The target is the group-specific protein from Bacillales.

Target sequence: MFDPTIFENLKVGFENYVYDLDNLSKEVEVVDRQDILDMAVMERKFSITFHLSLLEAVKAEIVLKSSVKDLAAEILESPDGKPGCSLFIYFYKQVHQVEEECKTIQALVEKIWDQEKKPIQTLSFVHDQKPVVFENRIEVSFNRQINEEQMGDIPELIDYVLHTLEQLHKV

Starting minibinder: SRRRERIMRFLWFALQSLFMRGVRESPELKAWFAERYDDVEDMSGAEFMQFMLDGLKEFAPEYYDEFMRIRRELQ

Co-folded model of the target and the binder:
Amino acid sequence: MFDPTIFENLKVGFENYVYDLDNLSKEVEVVDRQDILDMAVMERKFSITFHLSLLEAVKAEIVLKSSVKDLAAEILESPDGKPGCSLFIYFYKQVHQVEEECKTIQALVEKIWDQEKKPIQTLSFVHDQKPVVFENRIEVSFNRQINEEQMGDIPELIDYVLHTLEQLHKV
Amino acid sequence: SRRRERIMRFLWFALQSLFMRGVRESPELKAWFAERYDDVEDMSGAEFMQFMLDGLKEFAPEYYDEFMRIRRELQ
């Protein structure tokens, strides 16, 4: 039996809440899940990707990462260090009128999340694909890591994700 | 292979758990680790596994022996 880490406890918290929205309330549909250990650098990554039920055009991805440095800080239990995990929230939406839609998306996401770090939009497309389709990855990131003290905040965080999905669908 | 990857993943978590216990129970291992903490950021995964083994072997040999037994059984 392994002792649980901050990462494992947070992962279970996010995973259980999202799957309850899928399986019990049917508010979302989960379309991908990853639990990866990168053996070269021993970085651990959990991700879960979902969309609102019946509204598959916009997807959200919740990503939790733990580096070796994060793990080492947890193992050492240093008073100066606050061990935790890195949290990232991504939204995926196709855009057609790039300048107009990206500007609207930027303002919308900034207003909802109100973080010191501004959302980052990364556009991509397949060369020579006809018609051209731009995939927009919208990153919301946070200026500090999270730990088990934020377990009780997971429902509210996911409510913000659901609200963002609803608003992005209108763009 | 997928089997080899699962074995390595299991060995990593086993070693992590044993090292965590060693650090909790041995002030000497904790001090040894604290002195070298700045080096961890630059380590590869393989280097960090060996680092943990080195600390266990020196300061918590019962946990080192347990890990080596687990590894032997999975090979």

Every structure and binding effect described here is computed, not measured.

The first mutant is A34D, in the binder's second helix, where Ala34 rests against target Leu76. Is it predicted to bind less well than the starting design?

Result: Yes, less well. Asp34 only grazes Leu76, and binder Lys30 trades its packing on that leucine for a backbone hydrogen bond. A carboxylate is probably a poor neighbour for this greasy side chain. The start remains the working design.

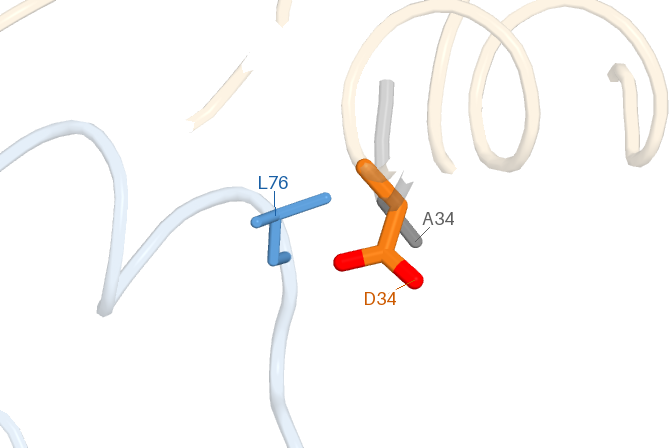
A34D beside target Leu76, with the old side chain gray, the new one orange and target residues blue. In every panel, a dashed line is a polar contact in that particular model; the text counts only contacts that most of the models share.

A34Y/Y37D changes the same alanine along with binder Tyr37, which lies across Ala72, Ala73 and Leu76 of a target helix. How is this mutant expected to fare?

Result: Far worse, with no reliable model of the complex. Crowding at position 34 or the loss of the ring at 37 could be responsible, and both mutations are dropped.

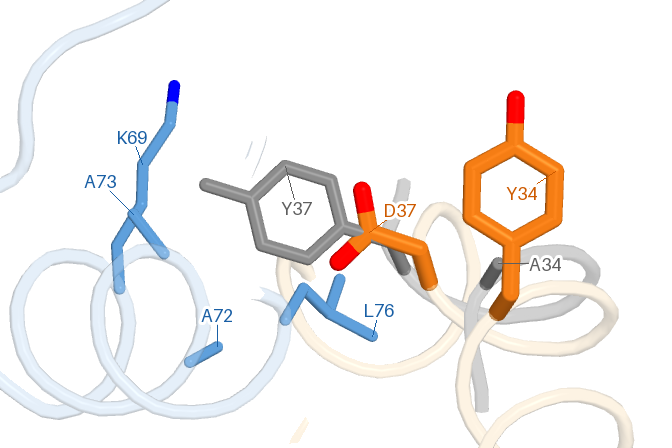
A34Y/Y37D with target Lys69, Ala72, Ala73 and Leu76.

F33Y adds a hydroxyl to a second-helix ring that touches target Ala72, Ile75 and Leu76. Does it weaken or strengthen the modelled association?

Result: It weakens it greatly, leaving the binder's placement uncertain. This nonpolar patch may offer the hydroxyl neither room nor a hydrogen-bond partner. Phe33 stays.

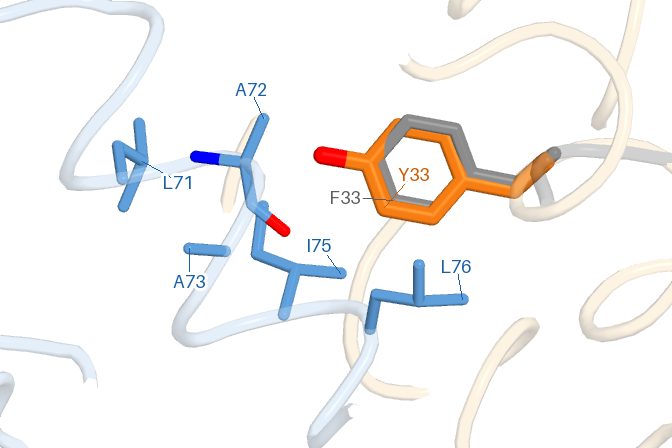
F33Y laid onto the earlier design's pose, with target Leu71, Ala72, Ala73, Ile75 and Leu76.

F48Y makes the same exchange in the binder's third helix, where Phe48 meets target Val68. Does it improve predicted recognition?

Result: No, recognition worsens sharply. There is no trustworthy complex to inspect, but burying a polar group here may be costly. Phe48 stays.

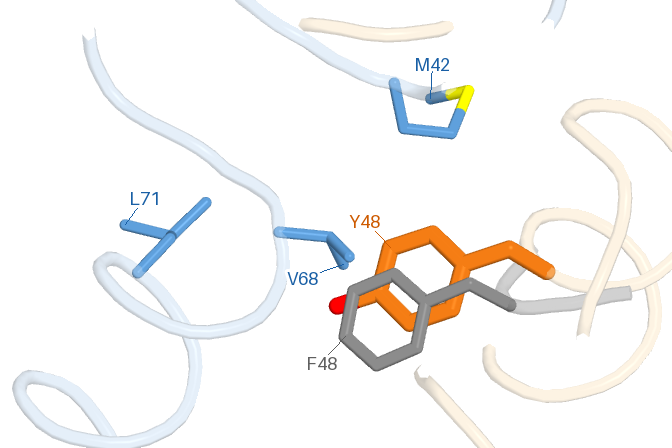
F48Y with target Met42, Val68 and Leu71.

M20R replaces a first-helix methionine that leans on target Ile75. Is computed binding up, down or flat?

Result: Up. Arg20 keeps the Ile75 contact and adds a salt bridge to target Glu74. Arginine seems to suit this spot because its long stem can pack like methionine while its charged tip reaches the acid. This mutant becomes the working design.

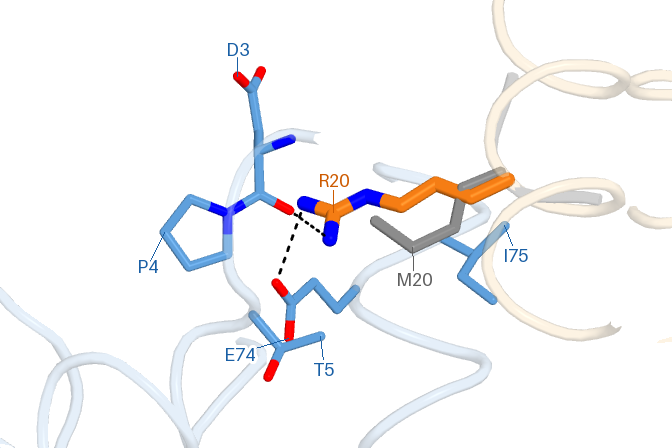
M20R with target Asp3, Pro4, Thr5, Glu74 and Ile75.

W12F/F19L shrinks two side chains in the first helix. Trp12 sits against target Leu37 and Met42, both in strands, and Leu71, while Phe19 touches Ile75. Is the mutant predicted to bind less well than the working design?

Result: No, it binds better. Phe12 and Leu19 keep the same partners, although Arg20 leaves Ile75. In the second helix, Tyr37 now reaches target Lys69, and Val40 meets target Val68 and Ala72. Smaller side chains may let the binder settle closer, though neither mutation can be credited alone. Both enter the working design.

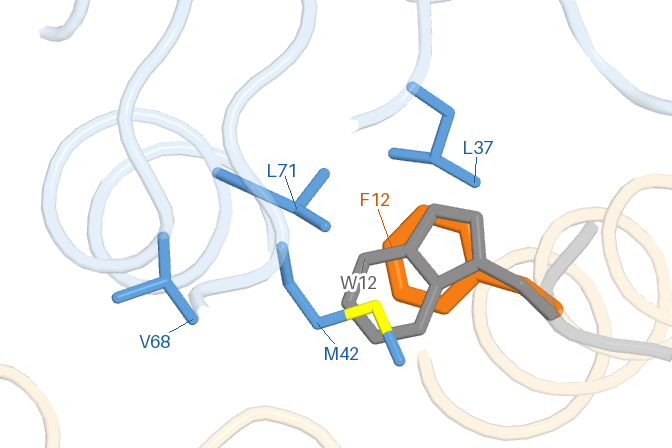
W12F with target Leu37, Met42, Val68 and Leu71.

F12Y/E41D adds a hydroxyl to the new Phe12 and shortens Glu41, a second-helix residue that packs and forms a salt bridge with target Lys69. How does its predicted binding compare?

Result: It is about equal. Tyr12 keeps Leu37 and Met42 but loses Leu71, Asp41 preserves the salt bridge, and binder Val40 picks up Lys69. The main interactions survive, which probably explains the tie. The working design is unchanged.

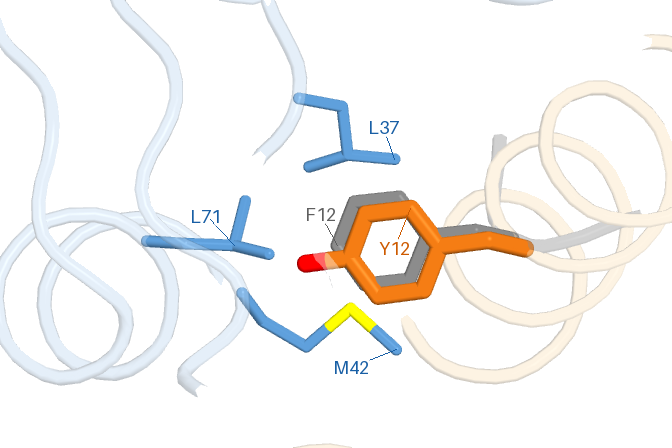
F12Y with target Leu37, Met42 and Leu71.

V40R puts a long, charged side chain where binder Val40 touches target Val68 and Ala72. Does it weaken or strengthen the computed association?

Result: It weakens it. Arg40 finds no lasting partner, and neighbouring Tyr37 loses target Ala73 and Leu76. Binder Arg20 and Lys30 gain backbone hydrogen bonds, apparently too little to compensate. A compact nonpolar residue seems to fit better, so Val40 stays.

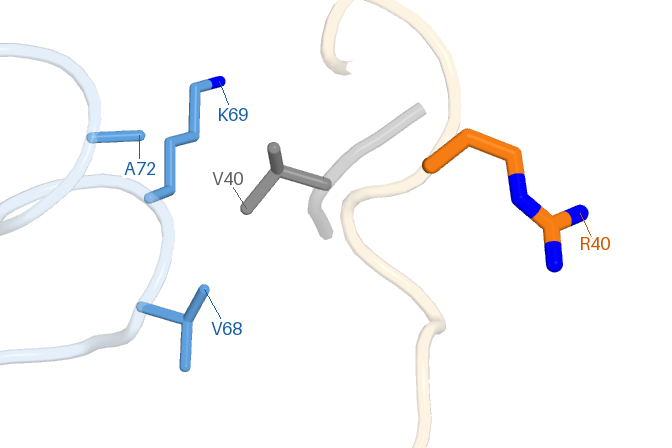
V40R with target Val68, Lys69 and Ala72.

A14G/S17H alters two small first-helix residues that both contact Phe2, in the target's N-terminal loop. Is recognition expected to improve?

Result: No, it worsens. His17 still touches Phe2, but Gly14 does not, and binder Phe10 and Phe13 lose it too. Arg20 also gives up a hydrogen bond to the backbone of target Pro4. Glycine may remove support, or histidine may push the loop away. Neither is kept.

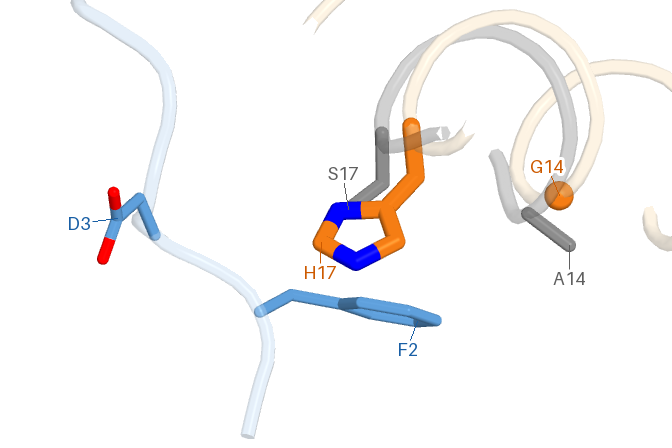
A14G/S17H with target Phe2 and Asp3.

R20W/F33D replaces binder Arg20, which engages target Glu74 and the Pro4 backbone, and Phe33, which covers Ala72, Ile75 and Leu76. Does predicted binding go up, go down or stay flat?

Result: Far down, and no convincing bound arrangement emerges. Losing a salt bridge and putting a charge on a nonpolar patch could each do harm, but their shares cannot be separated. Both are discarded.

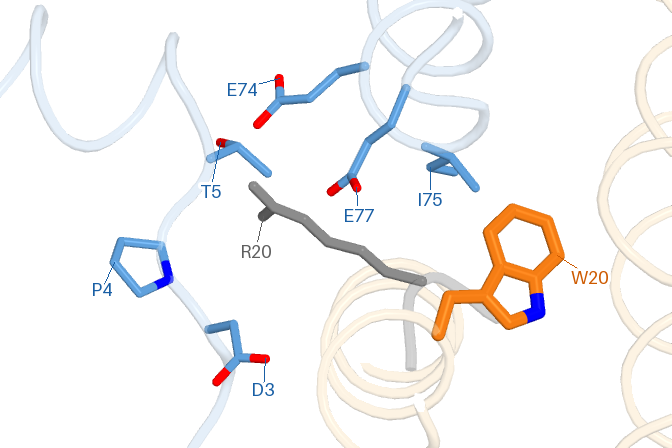
R20W laid onto the earlier design's pose, with target Asp3, Pro4, Thr5, Glu74, Ile75 and Glu77.

F12Y now comes alone, at the binder ring that touches target Leu37, Met42 and Leu71. Is it modelled to bind less well?

Result: No, about as well. Tyr12 again holds Leu37 and Met42 without Leu71. Unlike positions 33 and 48, this site appears to accommodate a hydroxyl, but with no clear gain, Phe12 stays.

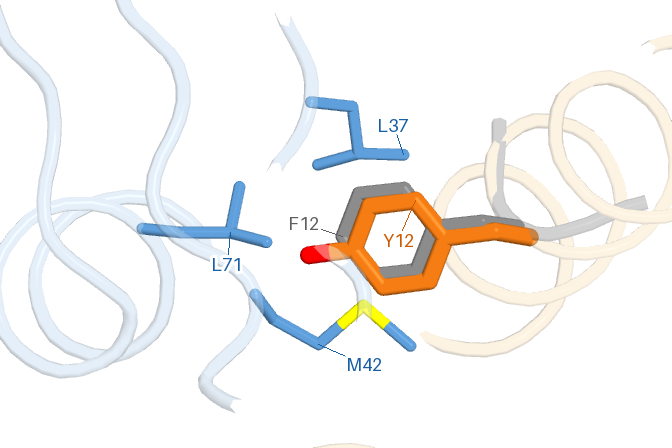
F12Y with target Leu37, Met42 and Leu71.

R24K/F48W changes first-helix Arg24, which forms salt bridges with Asp3 and Glu77 in the target's loops, and enlarges Phe48 beside target Val68. How is this pair predicted to fare?

Result: Worse. Lys24 hardly reaches either acid, while Trp48 keeps Val68 and adds Met42. Lysine's shorter reach and smaller tip may be the problem, though the bulkier ring could also contribute. Neither is carried forward.

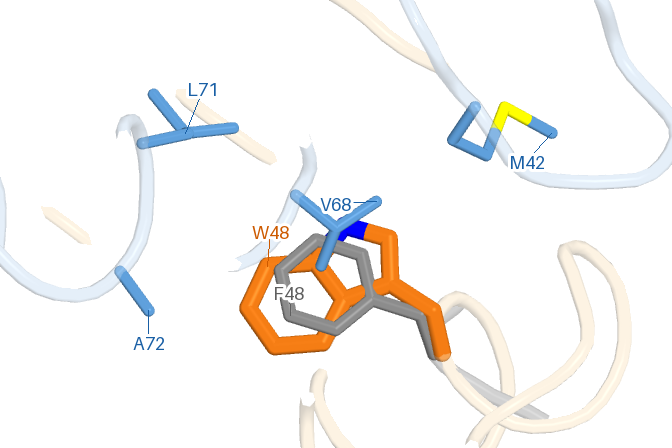
F48W with target Met42, Val68, Leu71 and Ala72.

F10L/R20Y swaps out first-helix Phe10, which packs against target Phe2, and Arg20, the partner of Glu74 and Pro4. Does it weaken or strengthen the predicted association?

Result: It weakens it greatly. Leu10 makes no stable contact. Tyr20 packs on Glu74 and Ile75 but lacks arginine's salt bridge and backbone hydrogen bond, and binder Arg24 loses its bridge to Glu77. The damage may come from either site or both, and the working design stands.

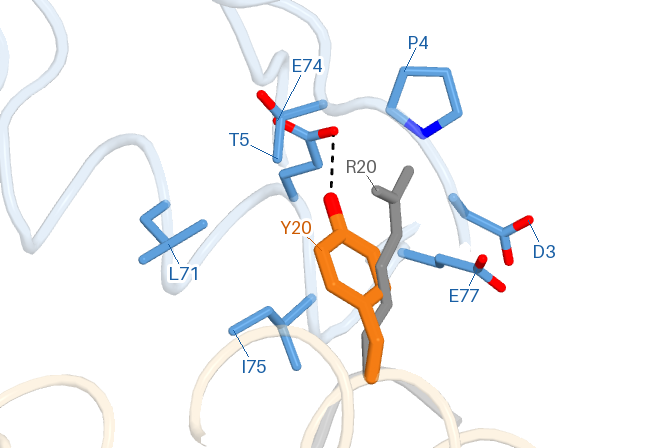
R20Y with target Asp3, Pro4, Thr5, Leu71, Glu74, Ile75 and Glu77.

R24Y puts a neutral ring in place of the binder arginine that links target Asp3 and Glu77. Does computed recognition improve?

Result: No, it becomes far worse. Tyr24 has no steady hold on the target, and Arg20 loses its hydrogen bond to Pro4. With a single mutation, the loss traces to position 24, probably because these acids want a long, positively charged partner. Arg24 stays.

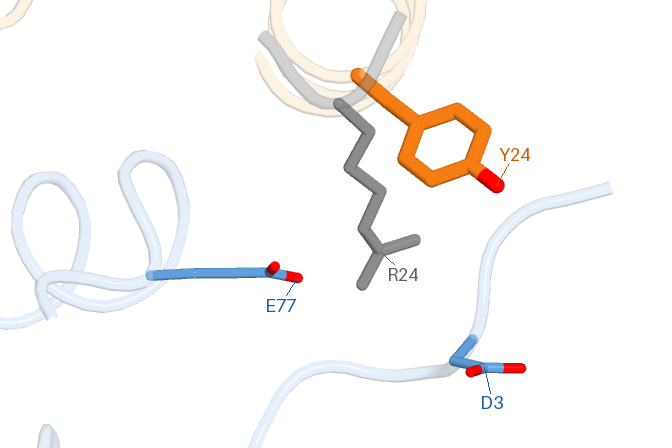
R24Y with target Asp3 and Glu77.

E41D, on its own, shortens the binder acid paired with target Lys69. Is predicted binding up, down or flat?

Result: Flat. Asp41 retains both the packing and the salt bridge, and Val40 again gains Lys69. The flexible lysine can presumably meet an acid of either length. Glu41 is retained.

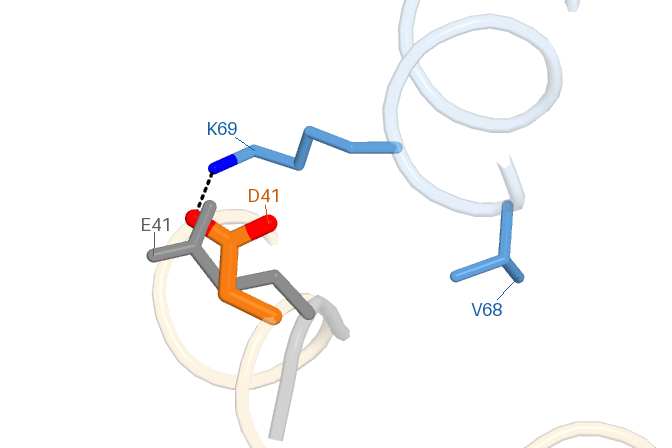
E41D with target Val68 and Lys69.

The best design overall carries W12F/F19L/M20R. It is predicted to bind far better than the start, with a confidently modelled interface.

Final sequence: SRRRERIMRFLFFALQSLLRRGVRESPELKAWFAERYDDVEDMSGAEFMQFMLDGLKEFAPEYYDEFMRIRRELQ

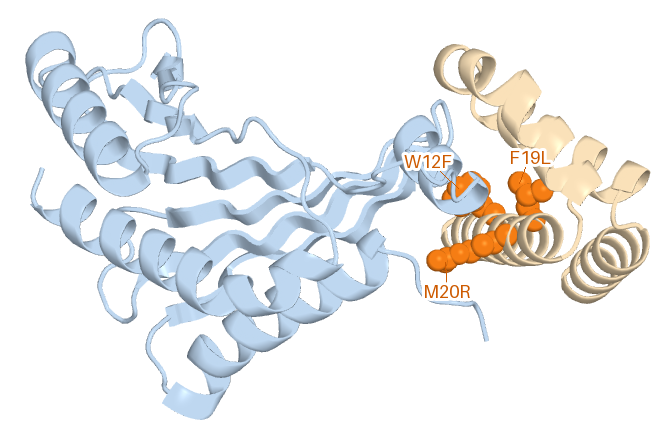
The final complex, with the target pale blue, the binder pale orange and the side chains that differ from the start as orange spheres.

The predictions favor close, largely nonpolar packing along the target helix from Val68 to Leu76. On the binder, that means phenylalanine at 33 and 48, alanine at 34, tyrosine at 37 and valine at 40. Phe12 with Leu19 is preferred to the larger original pair, and position 12, facing target Leu37 and Met42, also accepts tyrosine. Target Phe2 appears best served by binder Phe10 and Phe13 together with the small Ala14 and Ser17, although none of these is tested singly.

Around this packing, the models favor complementary charges: binder Arg20 for target Glu74, Arg24 for Asp3 and Glu77, and either acid at 41 for Lys69. They argue against adding a hydroxyl at 33 or 48, placing aspartate at 34 or arginine at 40, and giving up either Arg20 or Arg24.